# Designing a minibinder against a Wzt C-terminal domain-containing protein

The target is a Wzt C-terminal domain-containing protein from Actinomycetota.

Target sequence, possibly a single domain of the protein: MQATLLLSDSAEVHNGRLYLMGGGLTWIWANFPTPMSVAGLFNLEHSELGRELQVSIRIFQEDGSPALGTDAGGNTFEYGFSDTITTPSNDVTYDAELDFVWSAKWFGLNLAPGVYQMCLISEETGETVGHQHFTAYASNN

Starting binder sequence: GLEKIKEFTFTDDGDDYSVKVFHNPDAENAANSVNVQVVYTDPDGNVYAASFVVEDVDPDDVSEDEIREAVLAVVAEYRAQ

Structure prediction before any mutation:
């Protein structure tokens, strides 16, 4: 499978359609818990229909190391989550949708200033199947 | 990096949670903390994600009940914003 990722202020999936507010987001404020949505358009192979796909989202720094969040107590942690994606049934015709939409909402990303990459990873292959860059800017306040 | 030590699911107030708990051997408080990554789905199908640290937890003896309570507290705090 392959995925196109878009970042946005908000994202929802309704009746198999993706709805974005502020789609094509490329930056957030650093050092502040900033909400962000991630949306994916998956292009599936026929062999991937009718099963559950295990994926994870991770965030990496420009140098490829994991992005670190910071909590109010000064603890650092890595951002990530895993999800199970239910694909369309494989008993549909060849002209059935091989394209599948998905979205998730981060409650808040509290990142140091820098350039980051959000990556969607197939847990089955360990490969990055979609990614999107964004920049965290230091606030002038 | 992070080493997965536990994963579990639970339902609370109609929301379905999926939790992964990690040990970070490189952290300053590695012997007494864990990293948590959670995703949950509300009854309307919205998917939400959070990542955070839980302090005062032995990575070698993690209680699901303790982590569940920490997850719910974090989610409640984010919902109040």
């Amino acid at each position: 499978m392959q995925a196109t990722l878009l970042l946005s202020d908000s994202a929802e999936v309704h009746n198999g359609r993706l709805y974005l507010m502020g789609g094509g987001l490329t930056w957030i404020w650093a050092n502040f818990p900033t909400p962000m949505s991630v949306a994916g358009l998956f292009n599936l192979e026929h062999s991937e229909l009718g099963r559950e796909l295990q994926v994870s989202i991770r965030i990496f720094q420009e140098d490829g190391s994991p992005a670190l969040g910071t909590d109010a107590g000064g603890n650092t942690f890595e951002y990530g989550f895993s999800d199970t994606i239910t694909t369309p049934s494989n008993d549909v015709t060849y002209d059935a949708e091989l394209d599948f939409v998905w979205s998730a909402k981060w409650f808040g990303l509290n990142l140091a200033p820098g350039v980051y990459q959000m990556c969607l990873i197939s847990e089955e292959t360990g490969e990055t199947v979609g990614h999107q860059h964004f920049t965290a800017y230091a606030s002038n306040n | 990096g992070l080493e997965k030590i536990k994963e579990f699911t639970f339902t609370d107030d109609g929301d379905d949670y999926s939790v992964k708990v990690f040990h970070n051997p490189d952290a300053e408080n590695a012997a007494n903390s864990v990293n948590v990554q959670v995703v949950y789905t509300d009854p309307d199908g919205n998917v939400y994600a959070a990542s955070f640290v839980v302090e005062d937890v032995d990575p070698d003896d993690v209680s699901e009940d303790e982590i569940r309570e920490a997850v719910l507290a974090v989610v409640a705090e984010y919902r109040a914003q």

All structures and binding outcomes here are computed predictions, not experimental measurements.

## Strands 3 and 4 and the target segment around F77

The first variant carries S51L, in the binder's fourth strand, and is predicted to bind worse than the starting design, our parent sequence. The serine lies against target F77 and Y79 and hydrogen-bonds to the backbone of target G80. Leucine keeps the aromatic contacts but cannot make that bond, and the binder shifts, taking its L2 off target E78 and its K20 off target S82. Despite new contacts elsewhere, the movement suggests that leucine is too large for the site.

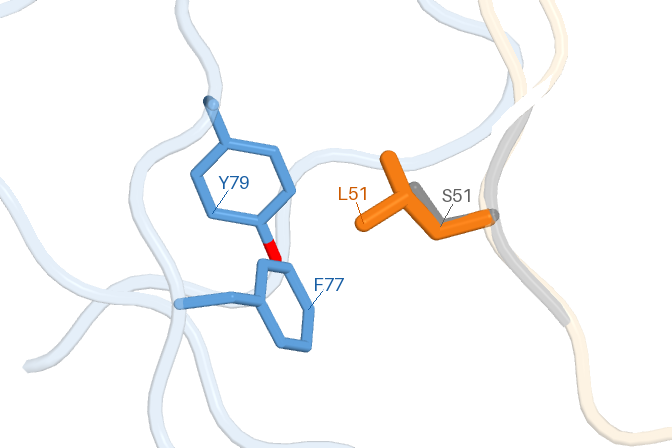
S51L beside target F77 and Y79, with the old binder laid onto the new pose, the old side chain in gray, the new one in orange and target residues in blue. Only one of the repeated predictions is pictured each time, with dashes for its possible hydrogen bonds; the text counts only contacts that most of the models share.

Combining S51K, E55R and Y78R makes the modelled interaction much weaker. In the parent sequence, binder S51 meets the target's aromatic rings, E55 hydrogen-bonds to target N75, and Y78 leans from the helix onto target F107. The variant cannot be placed reliably on the target, so its contacts are unknown. A long, charged lysine at position 51 is a plausible culprit, but its effect cannot be separated from that of the arginines.

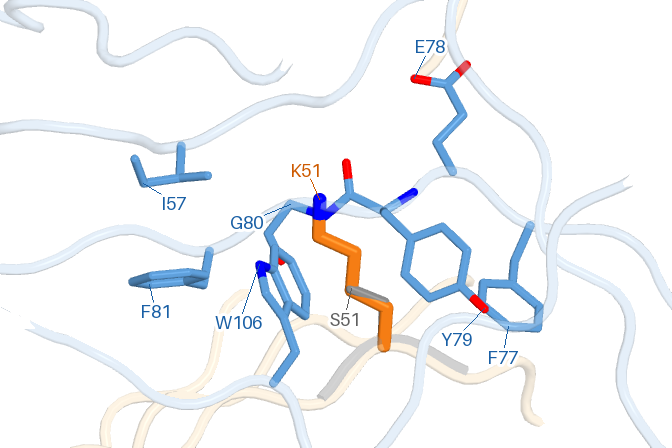
S51K, with the variant laid onto the earlier design's pose, among target F77, Y79, G80, F81 and W106.

K20L, V39Y and A50F together are computed to be unfavorable. Binder K20 hydrogen-bonds to target S82 and forms a salt bridge with target E123, whereas leucine finds no lasting partner. Binder Y39 keeps the valine's contact with target F81 and adds a hydrogen bond to the target S82 backbone, and F50 rests on target F107, which alanine only grazes. The pose also shifts. The new aromatic contacts may not repay the lost polar ones, though no single substitution can be blamed.

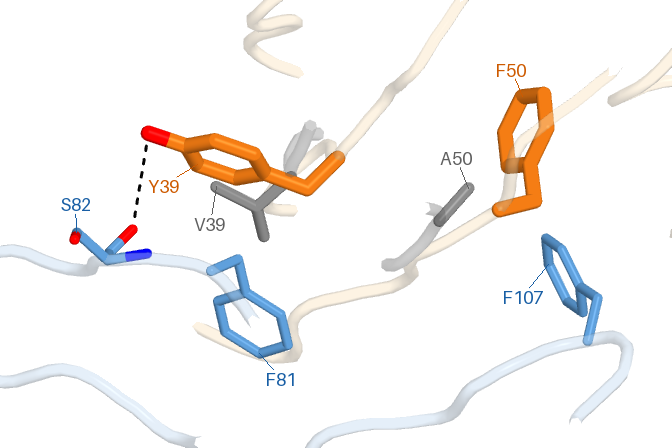
V39Y and A50F with target F81, S82 and F107.

S51V is predicted to weaken binding greatly. Valine touches target F77 but loses the serine's contacts with target Y79 and G80, and again the binder moves, disengaging its L2 and K20. Since valine is smaller than leucine yet fares worse, volume cannot be the whole explanation. Its branch right next to the backbone may be especially hard to fit.

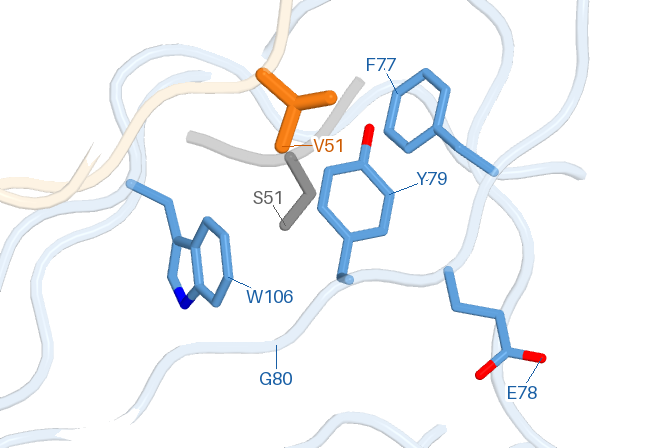
S51V with target F77, E78, Y79, G80 and W106.

One residue along, F52I is predicted to be harmful. The phenylalanine only brushes target F77, and isoleucine makes no stable contact. The other losses are on binder strand 3, where N35 leaves target F77 and Q37 gives up its hydrogen bond to the target E78 backbone. Side chains alternate sides along a strand, so F52 may mainly support the binder's own fold.

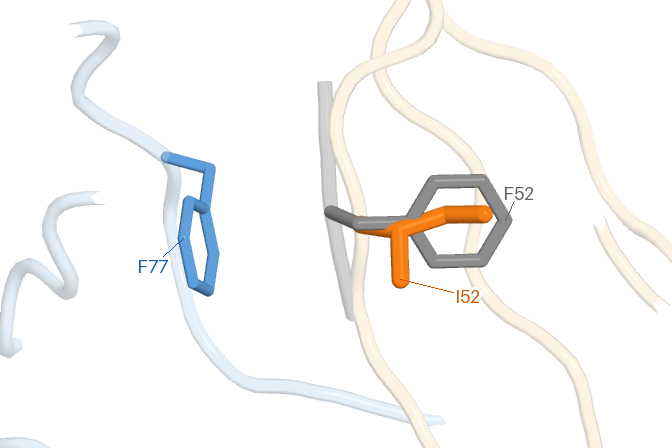
F52I near target F77.

With Q37E, the modelled interaction stays about the same. Glutamate still lies against target G80 and exchanges the glutamine's bond to the target E78 backbone for a salt bridge with target R58, while binder N35 comes off target F77. The gain and the losses may cancel, or each may be worth little.

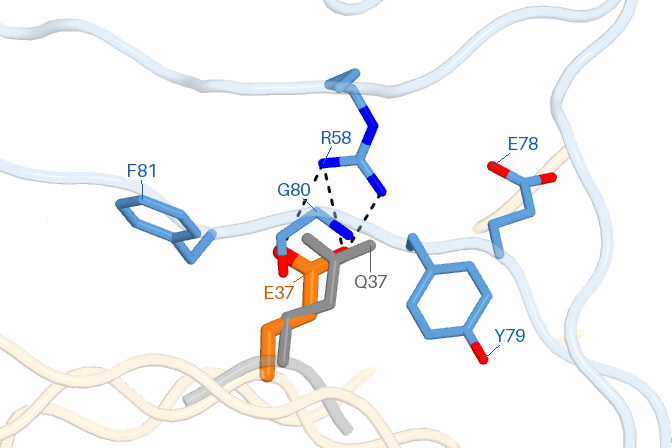
Q37E with target R58, E78 and G80.

## Along strand 4, between target A104 and N75

V47A is predicted to be harmless, though it brings no gain. Like valine, alanine touches target A104 and pairs through its backbone with target K105. That pairing needs no particular side chain, and the valine's extra methyl groups appear to add little.

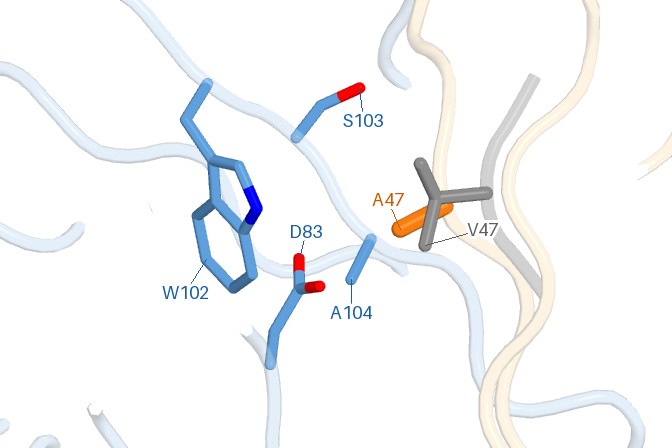
V47A with target D83, W102, S103 and A104.

The F52Y variant is predicted to bind worse. Tyrosine skims target F77 just as phenylalanine does, and binder E55 stops resting against target N75. So small a change in contacts does not really explain the result, although the added hydroxyl might sit awkwardly within the binder.

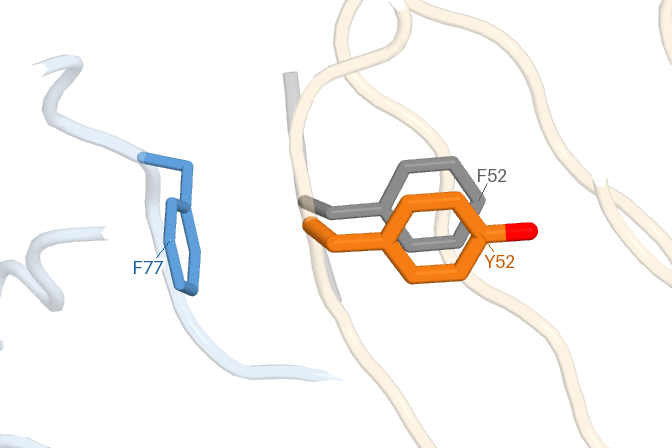
F52Y near target F77.

S51A leaves predicted binding essentially unchanged. Alanine stays against target F77 and Y79 without the serine's hydrogen bond to target G80, and binder E55 again loses its packing against target N75. This helps us read the earlier variants at position 51. The hydrogen bond appears dispensable, so leucine and valine probably suffer from their bulk and shape.

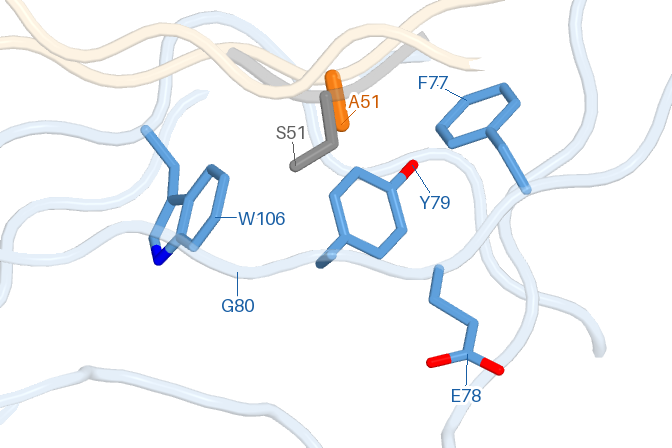
S51A with target F77, Y79 and G80.

The combination of F52L, E55K and Y78A is computed to be roughly neutral. Binder L52 remains at the fringe of target F77, K55 hydrogen-bonds to target N75 as the glutamate does, and A78 still reaches target F107. The bond to the target E78 backbone passes from binder Q37 to N35. Neither the acid at 55 nor the ring at 78 seems essential. Leucine may suit position 52 better than isoleucine or tyrosine, or its companions may hide a cost.

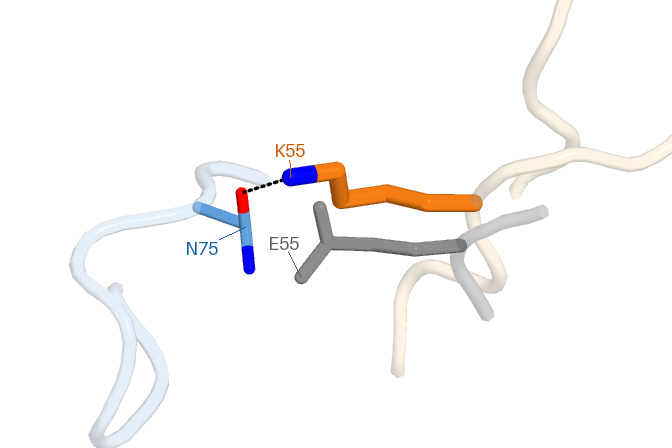
E55K beside target N75.

A49K is predicted to be very harmful. The alanine tucks against target F81 and W106, while its backbone hydrogen-bonds to those of target K105 and F107. With lysine, no trustworthy binding arrangement emerges. The backbone pairing presumably aims this side chain into a tight hydrophobic site, where both length and charge would be costly.

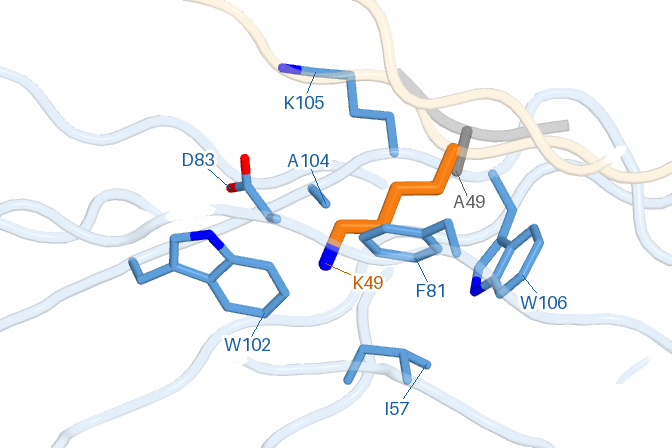
A49K, with the variant laid onto the earlier design's pose, among target I57, F81, D83, W102 and W106.

## The flanks, near target E78 and D83

N35E, made on the still unchanged starting design, is predicted to strengthen binding. Glutamate keeps the asparagine's contact with target F77 and hydrogen-bonds to the target E78 backbone, which binder Q37 releases. The longer side chain may reach that backbone with better geometry, and a carboxylate is a good acceptor for a backbone NH. This variant becomes the parent sequence.

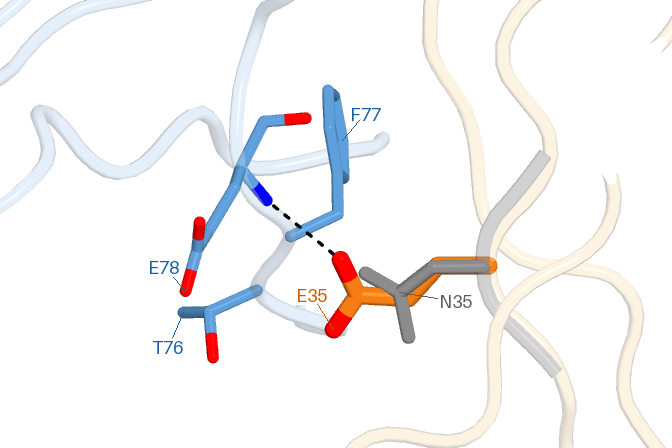
N35E with target T76, F77 and E78.

On that background, V47K is computed to be favorable. Lysine preserves the valine's contact with target A104 and the backbone pairing with target K105, but also extends along target W102 and D83 and forms a salt bridge with the latter. As alanine makes no difference here, the gain likely comes from reaching partners that short side chains miss. K47 joins E35 in the parent sequence.

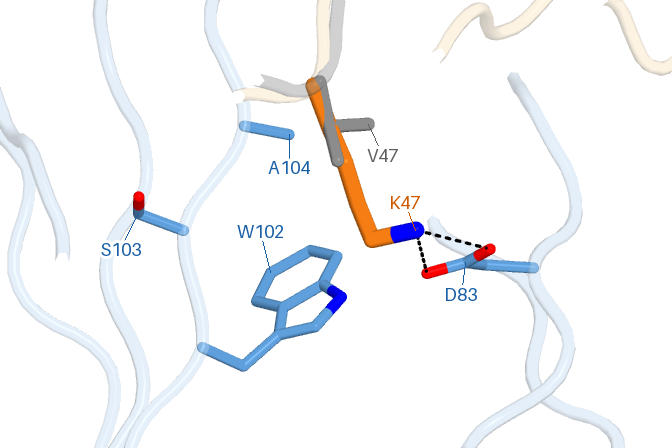
V47K with target D83, W102, S103 and A104.

A50V makes no appreciable difference to predicted binding. Alanine has only glancing contact with target G80, W106 and F107, and valine likewise just grazes the last two. The position seems too peripheral for a modest increase in size to matter, and the alanine stays.

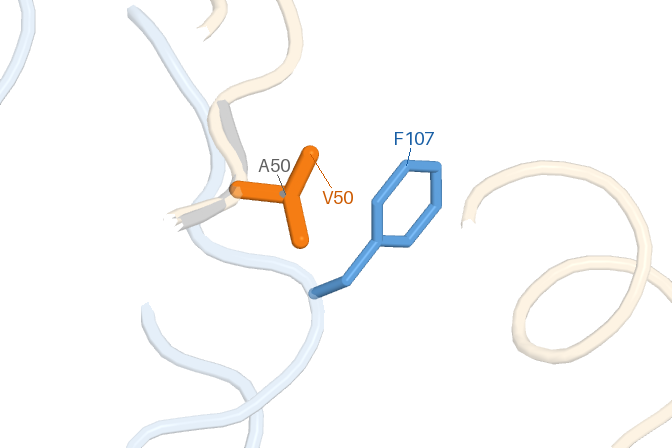
A50V near target F107.

With E35F, the modelled interaction gets weaker. The ring lies against target D71, N75 and F77 but cannot replace the glutamate's hydrogen bond to the target E78 backbone. The binder settles differently, picking up contacts with target E12 and H14 while its L2 and K20 leave target E78 and S82. This suggests that a polar partner for the backbone is more useful here than extra hydrophobic surface.

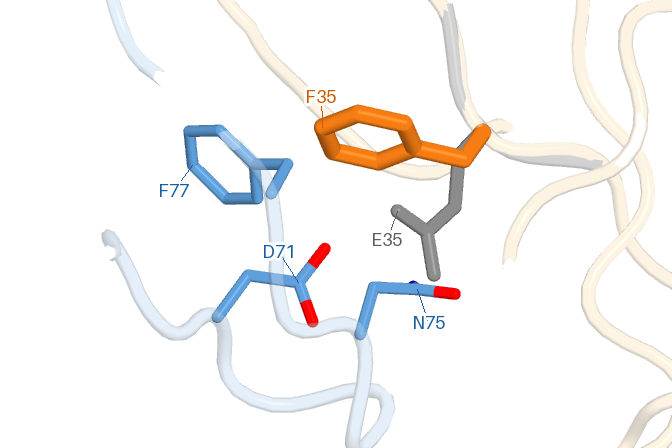
E35F with target D71, N75 and F77, the old binder laid onto the new pose.

The N46L variant is predicted to bind about as well as the parent sequence. Leucine rests on target E12, which the asparagine hardly reaches, and binder E55 gains packing against target N75. A hydrophobic side chain against a charged one probably earns little, and the substitution is not kept.

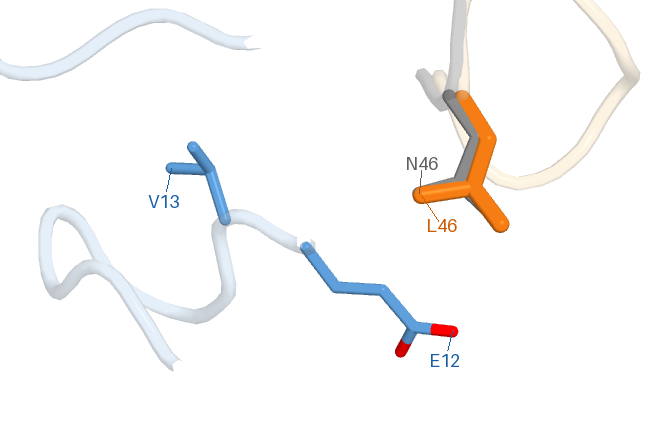
N46L with target E12 and V13.

## Across the sheet, facing target F81, F107 and F77

K20R, V39L and Y40N together are predicted to be helpful. Arginine retains the lysine's hydrogen bond to target S82 and salt bridge with target E123. Binder L39 keeps the valine's contact with target F81 and also reaches target D83. Binder N40 largely gives up the tyrosine's contact with target F107, but R79 from the helix now meets that ring, while binder K47 leaves target W102. Fuller packing by leucine could contribute, though no variant isolates it. All three substitutions pass into the parent sequence.

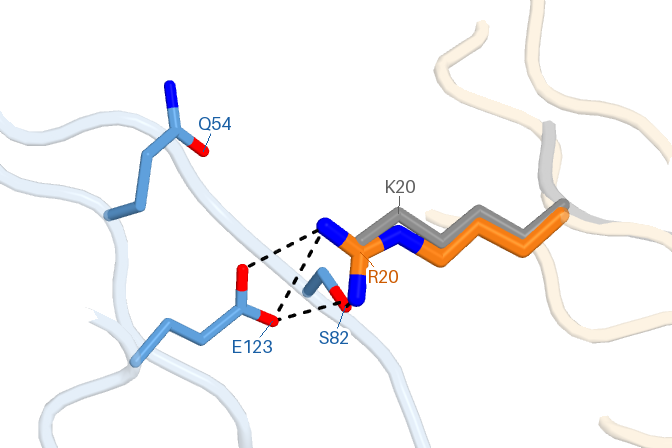
K20R with target Q54, S82 and E123.

A49Y is computed to be strongly unfavorable. Tyrosine keeps the alanine's backbone pairing and its contacts with target F81 and W106, adds target I57, W102 and A104, and hydrogen-bonds to target D83. These contacts alone do not explain the outcome. Taken with A49K, it suggests that the site has little spare room, and that the extra neighbors reflect crowding.

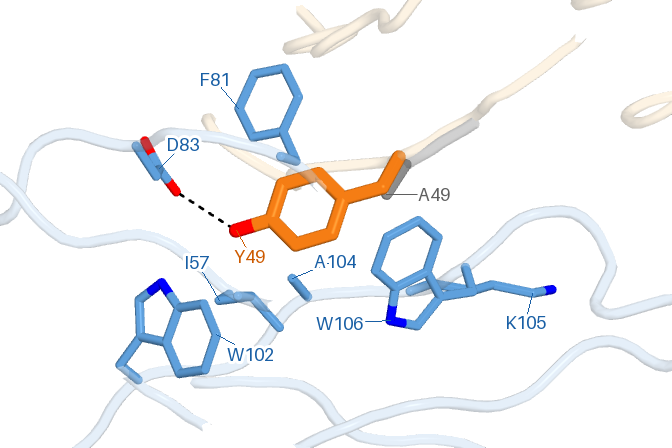
A49Y among target I57, F81, D83, W102, A104 and W106.

A variant with L2S, V53Y and R79F is predicted to bind far worse. Serine loses the leucine's contact with target E78, while F79 lies on target F107 as the arginine does. Binder Y53 keeps the valine's contacts with target N75 and F77, and adds target D71 and a hydrogen bond to the target T76 backbone. On either side of it, binder S51 and E55 lose their hydrogen bonds to target G80 and N75, although binder Q37 and K47 regain earlier contacts. The tyrosine may pry up this end of the strand, but the other substitutions could also be responsible.

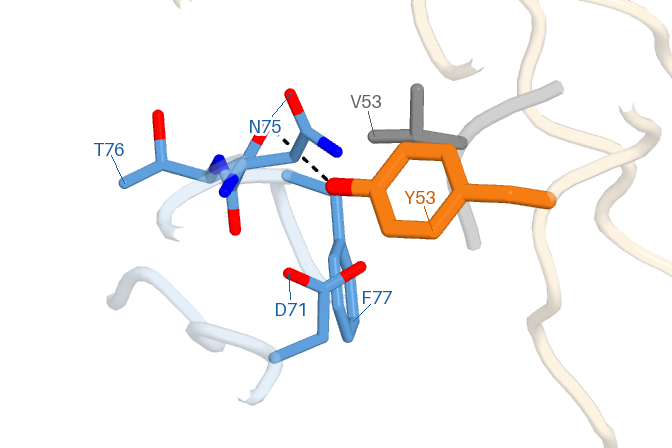
V53Y with target D71, N75, T76 and F77.

## The whole interface

The best design carries K20R, N35E, V39L, Y40N and V47K. It is predicted to bind far better than the starting design, and its interface is modelled with confidence.

Final binder sequence: GLEKIKEFTFTDDGDDYSVRVFHNPDAENAANSVEVQVLNTDPDGNKYAASFVVEDVDPDDVSEDEIREAVLAVVAEYRAQ

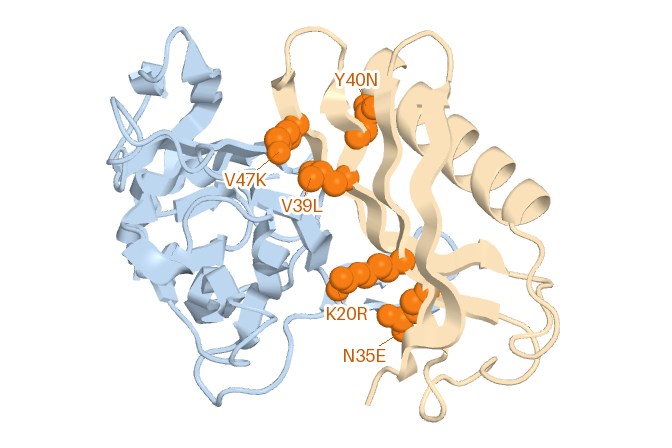
The final complex, with the target in pale blue, the binder in pale orange and the side chains that differ from the start as orange spheres.

The predictions favor a binder whose fourth strand pairs with the backbone of target K105 and F107 and presents small side chains to the target's aromatic rings. That means alanine at binder position 49, against target F81 and W106, and serine or alanine at 51, against target F77 and Y79. Binder Y48, V53 and L39 supply the surrounding packing, and the helix covers target F107, although none of these contributions is tested alone.

Around this center, the predictions favor long polar side chains with a partner within reach. The clearest cases are glutamate at binder position 35, for the target E78 backbone, and lysine at 47, for target D83. A basic residue at 20 maintains the links to target S82 and E123. Binder positions 37, 46 and 50 tolerate the single substitutions tried, without gain.

The changes to avoid are long or bulky side chains at binder position 49, branched or large ones at 51, phenylalanine at 35, and isoleucine or tyrosine in place of F52. Extra contacts are not enough to improve predicted binding on this target, where a close fit of the strand appears to come first.